The binder covered a mostly β-strand surface of an Acinetobacter lipid/polyisoprenoid-binding YceI-like domain-containing protein, where a cluster of lysines lay alongside patches of hydrophobic side chains. It was an antibody Fv, numbered here sequentially along each chain. All structures and effects on binding were computed, not measured, with each verdict reflecting how a predicted interface was judged.

Target sequence: MKFTNECVITGVKAFNSTIDGTNHNFTKISVMTDFAEGVGFGAETVQYKWGSSDNCKKLQDLDFPIKAKIEFEVVTTGSRLTQVVHNVTPLAPAPASK

Starting Fv: VH: QITLKESGPTLVKPTQTLTLTCTFSGFSSSTRSFAISWIRQPPGKALEWLASIYGAEYKFYNPSLKSRLTVTKDTSKNQVVLTMTNMDPVDTATYYCARERNGVLNYWGQGTLVTVSS VL: DIQMTQSPSSLSTSVGDRVTITCRASQDIDVDLAWYQQKPGKAPKLLIYDVPNLHSGVASRFSGSGSGTDFTFTISSLQPEDVATYFCQQSDYTPWTFGQGTKLEIK

A model of the two together, with the target as the first chain:
Amino acid sequence: MKFTNECVITGVKAFNSTIDGTNHNFTKISVMTDFAEGVGFGAETVQYKWGSSDNCKKLQDLDFPIKAKIEFEVVTTGSRLTQVVHNVTPLAPAPASK
Amino acid sequence: QITLKESGPTLVKPTQTLTLTCTFSGFSSSTRSFAISWIRQPPGKALEWLASIYGAEYKFYNPSLKSRLTVTKDTSKNQVVLTMTNMDPVDTATYYCARERNGVLNYWGQGTLVTVSS
Amino acid sequence: DIQMTQSPSSLSTSVGDRVTITCRASQDIDVDLAWYQQKPGKAPKLLIYDVPNLHSGVASRFSGSGSGTDFTFTISSLQPEDVATYFCQQSDYTPWTFGQGTKLEIK
Repeated sequence: MKFTNECVITGVKAFNSTIDGTNHNFTKISVMTDFAEGVGFGAETVQYKWGSSDNCKKLQDLDFPIKAKIEFEVVTTGSRLTQVVHNVTPLAPAPASK
Repeated sequence: QITLKESGPTLVKPTQTLTLTCTFSGFSSSTRSFAISWIRQPPGKALEWLASIYGAEYKFYNPSLKSRLTVTKDTSKNQVVLTMTNMDPVDTATYYCARERNGVLNYWGQGTLVTVSS
Repeated sequence: DIQMTQSPSSLSTSVGDRVTITCRASQDIDVDLAWYQQKPGKAPKLLIYDVPNLHSGVASRFSGSGSGTDFTFTISSLQPEDVATYFCQQSDYTPWTFGQGTKLEIK
């Protein structure tokens, strides 16, 4: 299942290394999200995987934080359901409107 | 080079509001995203993250302290201000500001000890 | 909140020895783990981020490994200037949380 939200991205990083014989190759984006109702207030930052480390190049030169449309996908990792990022589309700066 | 320095009172009384200022340099012209973060360390205890701010607009706080914390940035200065209300002796700690990138605190100020005592 | 548990709480060993410190997260944090060094009366200093990556200017005798919930910090050959408290920190999601630290001393 895929869904799209407008979110604030506070950063991006690439990881491509072998740890204990296992290769890890991904990009992560840091996304500012609101707390669930009744759990707390304010926002939190959550990191999401977005493809291979090559995807970092698509955002790494932007001046964060940025607003973006993020397409999420729910995937099965072992016996778990997790949200990964399928696509990121940076939004153009809005015209000066208040 | 990148520097950060905390300033503010070293002694406050219970129930008072603490205001600390972080003055930073060496990265205000960066094209990369960084937050200024506040972290405290009670004597002999673990570090506790308090708040982070990106630019002047995007702020996040430790949920356990959110109702007591406000972080702001003066957009005309390289300064970030932390305000913490209703101080209590258990809030006695060294308060640090730091530069945060992707949740990692890569440069720290020297810290300022704040004692909360009658 | 993600709890970070370090072991041991303190360690005393000799110059030239290998030092190993472990950090366990209460839930899977992937590779989002940093290690800091703090000398008495000083601010923390970042050594390692995202598990194996050395921060700029950090000596190669420091290293990190692990993923998921179990992580290891190693000093391959202890030097006199390495006397400090070391702690881990997760950066998977807020609040950022820290281990309580491991105090390292030289015999």

In the starting model, light-chain D30, D32 and D50 formed salt bridges with the target's lysine cluster of K13, K28 and K49. Light-chain V31, V51 and P52 covered target F15, I19 and F26, while CDR-L3 made backbone hydrogen bonds with target T45 and Q47. Heavy-chain Y54, Y58 and F60 lay across a patch that included target M32, A43 and P65.

## Mutant 1: heavy-chain S33G

The heavy-chain S33G mutant was predicted to bind more strongly than the starting Fv, and it became the parent sequence. The CDR-H1 serine had hydrogen-bonded to the backbone of target T10 and rested against target F64, whereas glycine only grazed them. Losing contacts does not explain a gain, but that hydrogen bond was evidently dispensable.

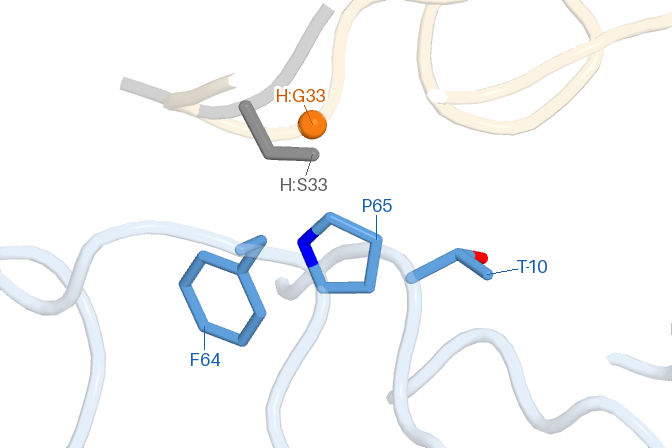
Heavy-chain S33G with target T10, F64 and P65, showing the old side chain in gray, the new in orange and target residues in blue. Here and below, any dashes link polar atoms that lie close in one sampled model; some don't hold up in repeat predictions, and the text doesn't count them.

## Mutant 2: light-chain Y93F

Once light-chain Y93F was made, the modelled interaction stayed about as strong as in the parent sequence, which was kept. Both rings at this CDR-L3 position leaned on target V46, and light-chain T94 picked up a contact with target E44. The tyrosine hydroxyl seemed to contribute little.

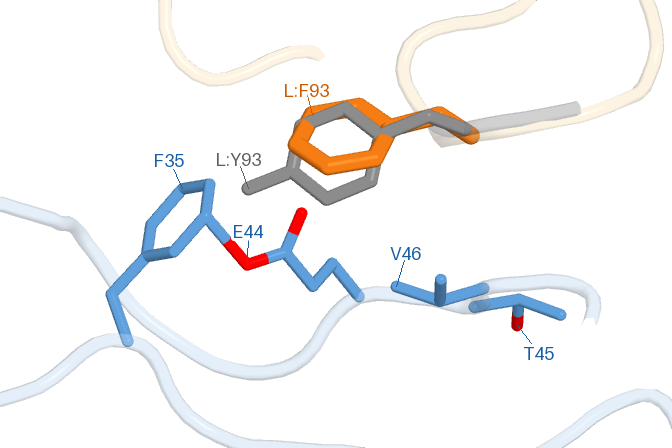
Light-chain Y93F with target F35, E44, T45 and V46.

## Mutant 3: light-chain Y93I

Light-chain Y93I left the binder about as sticky toward the target in the prediction, and was not adopted. Isoleucine met target V46 as tyrosine had, suggesting that this contact did not require an aromatic ring.

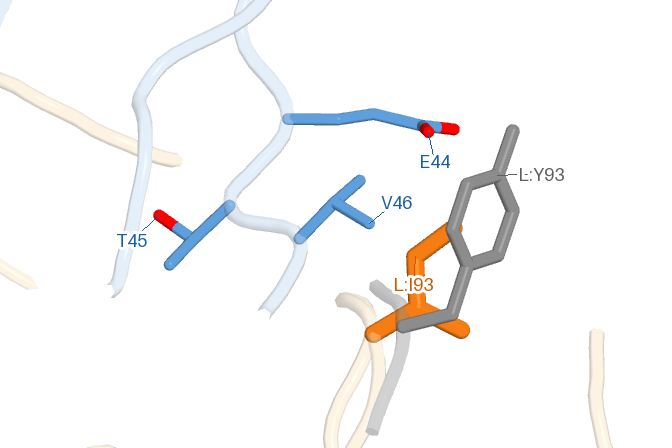
Light-chain Y93I beside target E44, T45 and V46.

## Mutant 4: heavy-chain F60L

With heavy-chain F60L, the binder was predicted to hold the target more firmly, and the edit was carried forward. The CDR-H2 phenylalanine had touched target T10, M32, G42, E44 and T45. Leucine kept target M32, G42 and E44 and traded the others for A43.

Elsewhere, heavy-chain R32 reached target D63, and light-chain W96 came off target T45. A smaller aliphatic side chain may have fitted this surface more easily, though those other shifts could also have mattered.

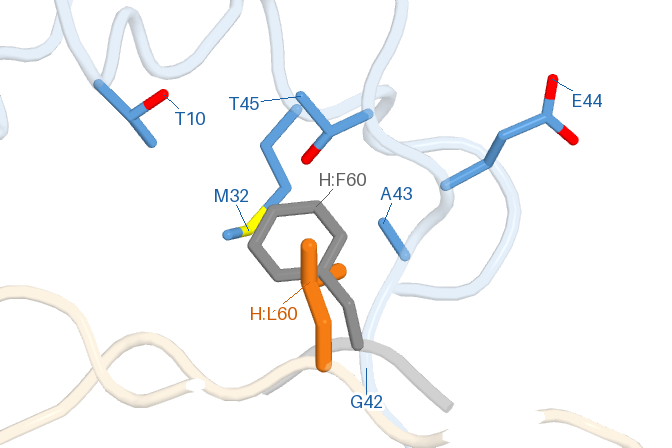
Heavy-chain F60L with target T10, M32 and G42 through T45.

## Mutant 5: heavy-chain Y54N + L60W

The heavy-chain Y54N + L60W mutant was expected to bind less strongly than the parent sequence and was dropped. The tyrosine had covered target T10, M32 and P65, but asparagine only brushed T10 and P65. Tryptophan kept target M32 while losing leucine's contacts with G42, A43 and E44.

Heavy-chain N102 also lost its hydrogen bond to the target V12 backbone, and new CDR-H2 contacts with target P65, A94 and S97 did not compensate. Removing one ring, adding a bulky one nearby, or both could have been responsible.

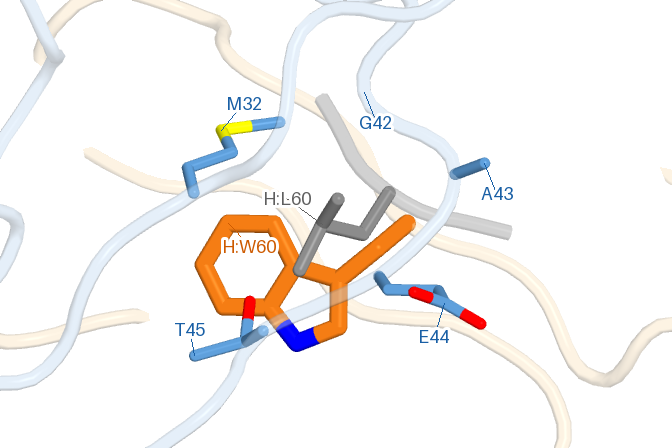
Heavy-chain L60W with target M32 and G42 through T45.

## Mutant 6: heavy-chain G55T + L60F

After heavy-chain G55T + L60F, the computed interaction was essentially preserved, and the parent sequence stood. Glycine had skimmed target P65, and threonine found no steady partner. Phenylalanine retained only target M32 from leucine's contacts, while the light chain gained some, including a salt bridge from its D92 to target K28.

Restoring phenylalanine might have been expected to undo the earlier gain. That it did not suggests that the preference at this position depended on its surroundings.

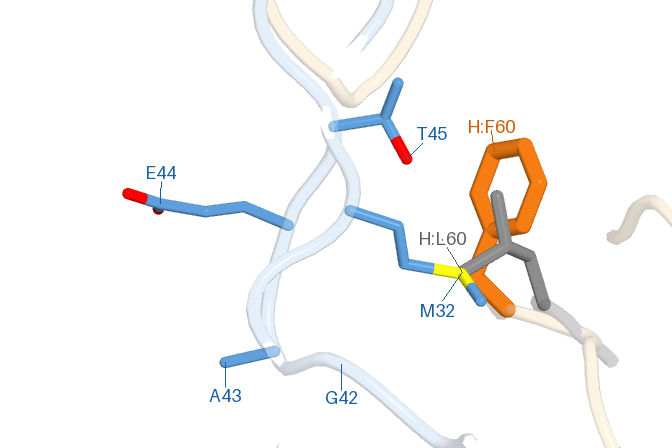
Heavy-chain L60F beside target M32 and G42 through T45.

## Mutant 7: light-chain P52I + Y93S

Light-chain P52I + Y93S made the modelled binder stickier toward the target, and both edits entered the parent sequence. In CDR-L2, proline had touched target F15, while isoleucine spanned F15 and I19. The backbone of light-chain G66, in the framework, also gained a hydrogen bond to target D20. In CDR-L3, serine maintained the contact with target V46.

Fuller coverage of a hydrophobic patch by a branched aliphatic side chain is a plausible explanation, but neither edit was tested alone.

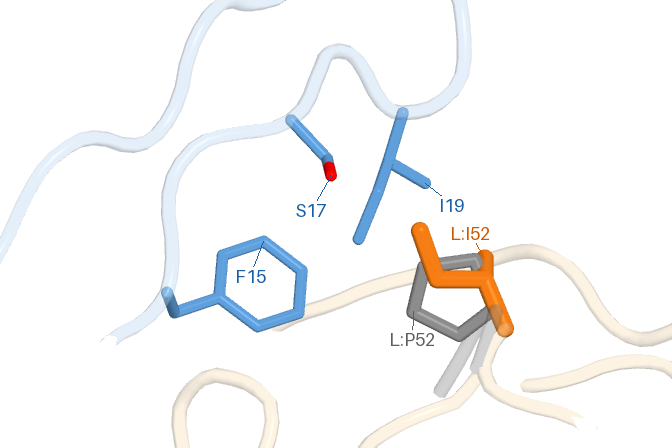
Light-chain P52I with target F15, S17 and I19.

## Mutant 8: light-chain D50T

With light-chain D50T, the binder's predicted hold was about as firm as before, so the aspartate stayed. Threonine still lay against target F15 but gave up both the packing and the salt bridge with target K13. Light-chain V31 lost target F15, and heavy-chain L60 gained target T45.

Surface salt bridges often yield little net benefit because both charges must shed water to pair. That may have applied here, particularly as light-chain D32 also served the same lysine.

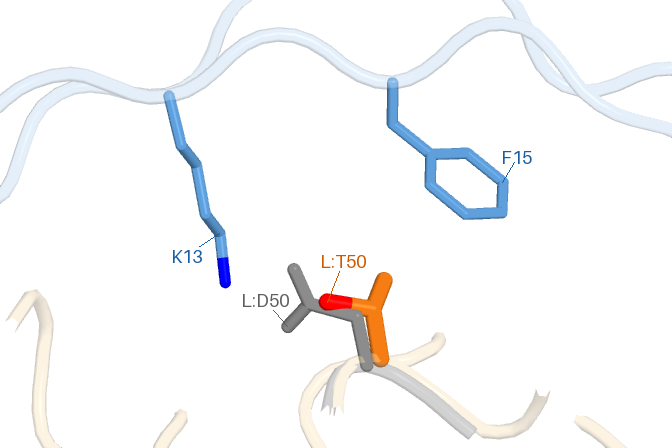
Light-chain D50T beside target K13 and F15.

## Mutant 9: heavy-chain L60R + light-chain V31S

The heavy-chain L60R + light-chain V31S mutant was predicted to bind about as strongly as the parent sequence and was set aside. Arginine preserved the packing against target M32, A43 and E44, adding a salt bridge to target D34 and a hydrogen bond to the E44 backbone.

In CDR-L1, however, valine's contacts with target F15 and F26 gave way to glancing ones from serine, and heavy-chain K66 left target F41. Polar gains may have offset hydrophobic losses, or both may have mattered little.

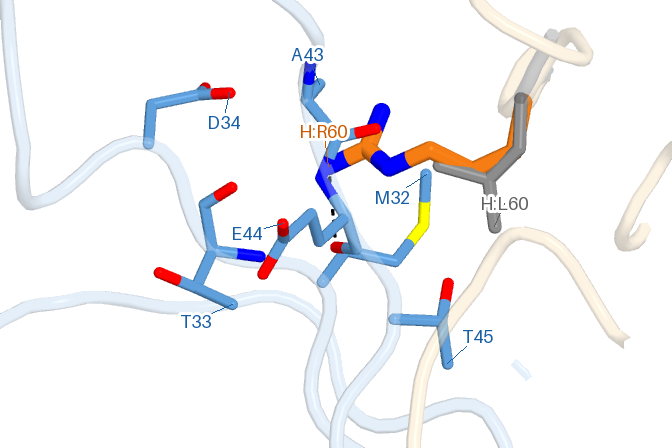
Heavy-chain L60R with target M32 through D34 and A43 through T45.

## Mutant 10: heavy-chain L60T + light-chain D92Q

Once heavy-chain L60T + light-chain D92Q were made, the computed interaction was strengthened, and this became the parent sequence. Threonine sat against target M32, A43 and E44 just as leucine had. Glutamine kept the CDR-L3 backbone pairing with target Q47 and added hydrogen bonds to target K28 and the Q47 backbone. Light-chain S91 gained a hydrogen bond to target Q47 too, while light-chain D32 lost its packing against target K28.

Glutamine is longer than aspartate and can donate as well as accept hydrogen bonds, which may have suited this polar site. The gain nevertheless belonged to the pair.

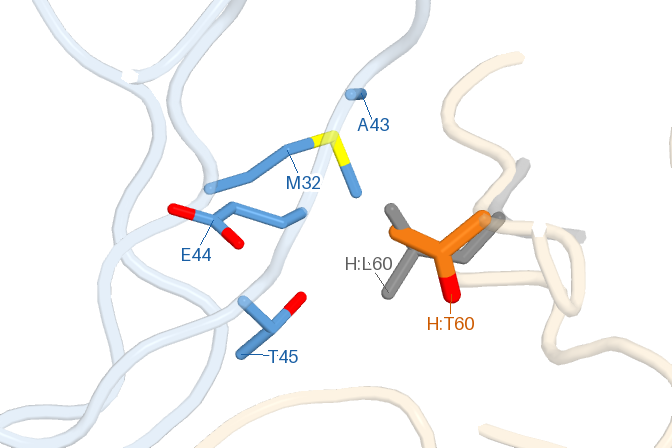
Heavy-chain L60T with target M32, A43, E44 and T45.

## Mutant 11: heavy-chain T31A + N102L

Heavy-chain T31A + N102L rendered the binder no more or less sticky in the model, and neither edit was kept. The CDR-H1 threonine had only grazed target D63, and alanine made no stable contact.

In CDR-H3, asparagine had hydrogen-bonded to target S30 and the V12 backbone. Leucine replaced those bonds with packing and retained the main-chain bond to target Q47, although light-chain S91 and Q92 lost hydrogen bonds. The site apparently accepted a nonpolar side chain of similar size.

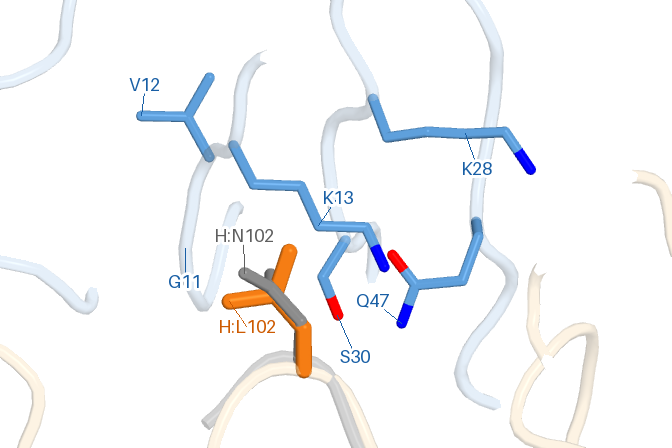
Heavy-chain N102L among target G11, V12, K13, K28, S30 and Q47.

## Mutant 12: heavy-chain F34Y + T60V

With heavy-chain F34Y + T60V, the binder was expected to hold on about as firmly, leaving the parent sequence unchanged. Tyrosine lost the backbone hydrogen bond that phenylalanine had made with target F64. Valine, close to threonine in shape, kept target M32 and E44 but not A43. Together these losses carried no evident cost.

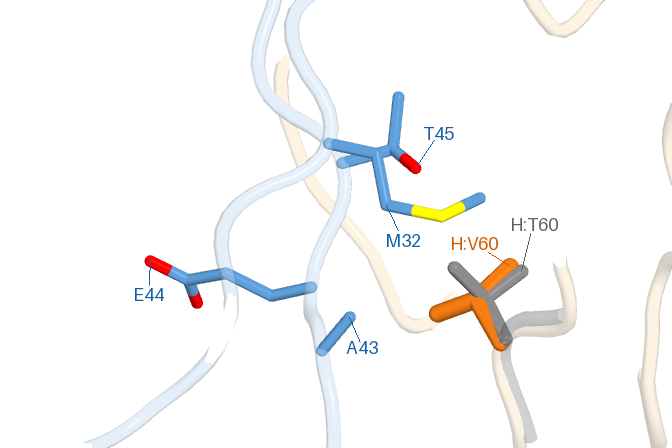
Heavy-chain T60V with target M32, A43, E44 and T45.

## Mutant 13: heavy-chain G55W + light-chain S91T

The heavy-chain G55W + light-chain S91T mutant matched the parent sequence in predicted binding and was not taken forward. Tryptophan reached A96 near the target's C-terminus, where glycine had only skimmed target P65. Threonine kept the backbone bond to target Q47 but lost serine's side-chain bond.

Light-chain D30 and D32 settled against target K28, while heavy-chain N102 lost contacts with target V12 and K13. Contacts were thus redistributed without a net benefit.

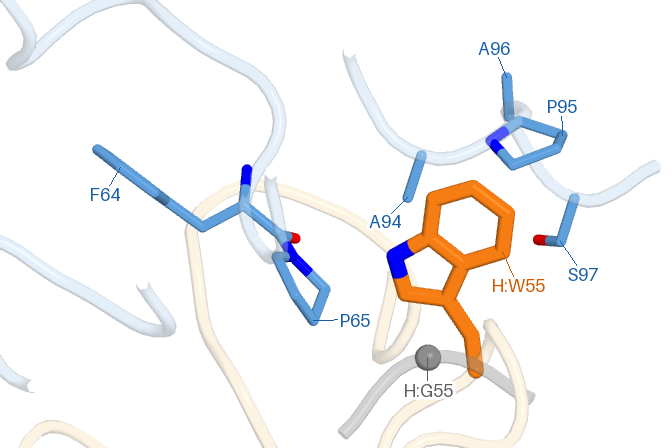
Heavy-chain G55W with target F64, P65 and A94 through S97.

## Mutant 14: heavy-chain K59R + N102D

After heavy-chain K59R + N102D, the modelled interaction remained at about the same strength, and the parent sequence was retained. Arginine, like lysine, scarcely reached the target. Aspartate kept the hydrogen bonds to target S30 and Q47 but lost the contacts with G11, V12 and K13.

No salt bridge to target K13 appeared, so placing an acid near this lysine was not enough to pair them.

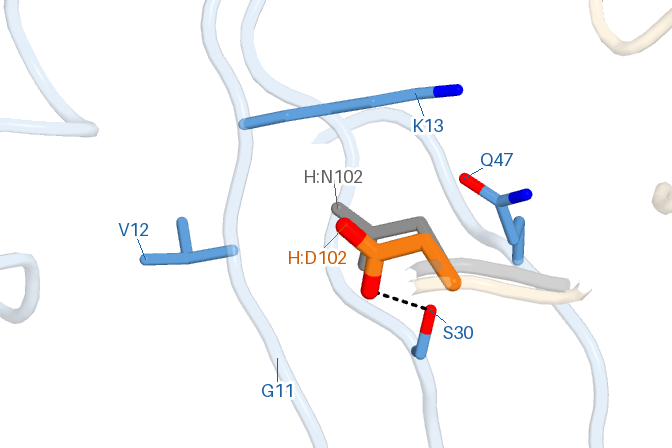
Heavy-chain N102D among target G11, V12, K13, S30 and Q47.

## Mutant 15: heavy-chain T60V

On its own, heavy-chain T60V left predicted stickiness about the same, and threonine stayed. Valine contacted target G42 and E44 where threonine had met M32, A43 and E44. Heavy-chain Y61 gained target F41, and heavy-chain Y54 lost target M32. Since valine swaps a hydroxyl for a methyl, the hydroxyl was probably not essential.

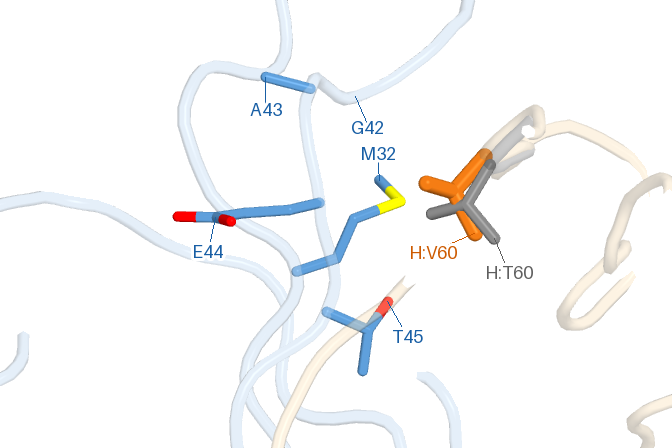
Heavy-chain T60V beside target M32 and G42 through T45.

## Mutant 16: heavy-chain G33W + light-chain D50N

With heavy-chain G33W + light-chain D50N, the computed hold was about as firm as in the parent sequence, which was kept. Glycine had hardly touched the target, whereas tryptophan lay against target G11 and F64 and hydrogen-bonded to the backbones of T10 and F64. Asparagine replaced the salt bridge to target K13 with a hydrogen bond and preserved the packing.

Heavy-chain T60 and N102 lost contact with target E44 and K13, respectively. There was evidently room for a large residue at heavy-chain position 33, so simple crowding is an unlikely explanation for glycine's advantage over serine.

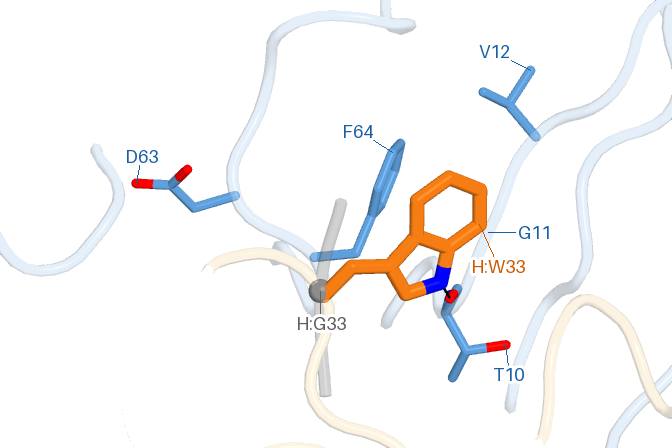
Heavy-chain G33W with target T10, G11, V12, D63 and F64.

## The best design and what the target favored

The best design was mutant 10, which carried heavy-chain S33G + F60T and light-chain P52I + D92Q + Y93S relative to the start. It was predicted to bind far better than the starting Fv, and its interface was modelled with confidence.

Final Fv: VH: QITLKESGPTLVKPTQTLTLTCTFSGFSSSTRGFAISWIRQPPGKALEWLASIYGAEYKTYNPSLKSRLTVTKDTSKNQVVLTMTNMDPVDTATYYCARERNGVLNYWGQGTLVTVSS VL: DIQMTQSPSSLSTSVGDRVTITCRASQDIDVDLAWYQQKPGKAPKLLIYDVINLHSGVASRFSGSGSGTDFTFTISSLQPEDVATYFCQQSQSTPWTFGQGTKLEIK

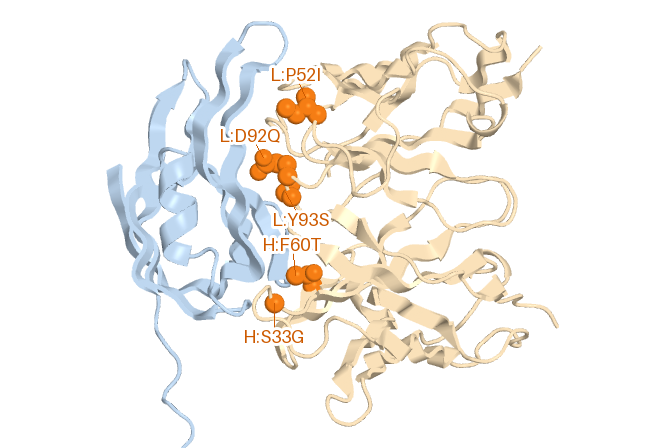
The whole final complex, with the target in pale blue, the binder in pale orange and side chains that differ from the start as orange spheres.

On the light chain, the predictions favored a CDR-L3 backbone paired with target T45 and Q47, and acids at light-chain positions 30 and 32 facing the lysine cluster, though those acids were never varied. They also favored an aliphatic light-chain I52 over target F15 and I19, and a hydrogen-bonding light-chain Q92 by target K28 and Q47, each of which arrived with a second edit. Light-chain position 93 needed no ring, and position 50 needed no charge.

On the heavy chain, the favored designs kept the Y54 and Y58 rings over target M32 and P65, with a compact leucine, threonine or valine at position 60 against target E44 and its neighbors. Glycine was preferred to serine at heavy-chain position 33, while position 102 tolerated asparagine, leucine or aspartate, each keeping the backbone bond to target Q47. The combination to avoid, by these predictions, was a small polar residue at heavy-chain position 54 together with a bulky tryptophan at 60.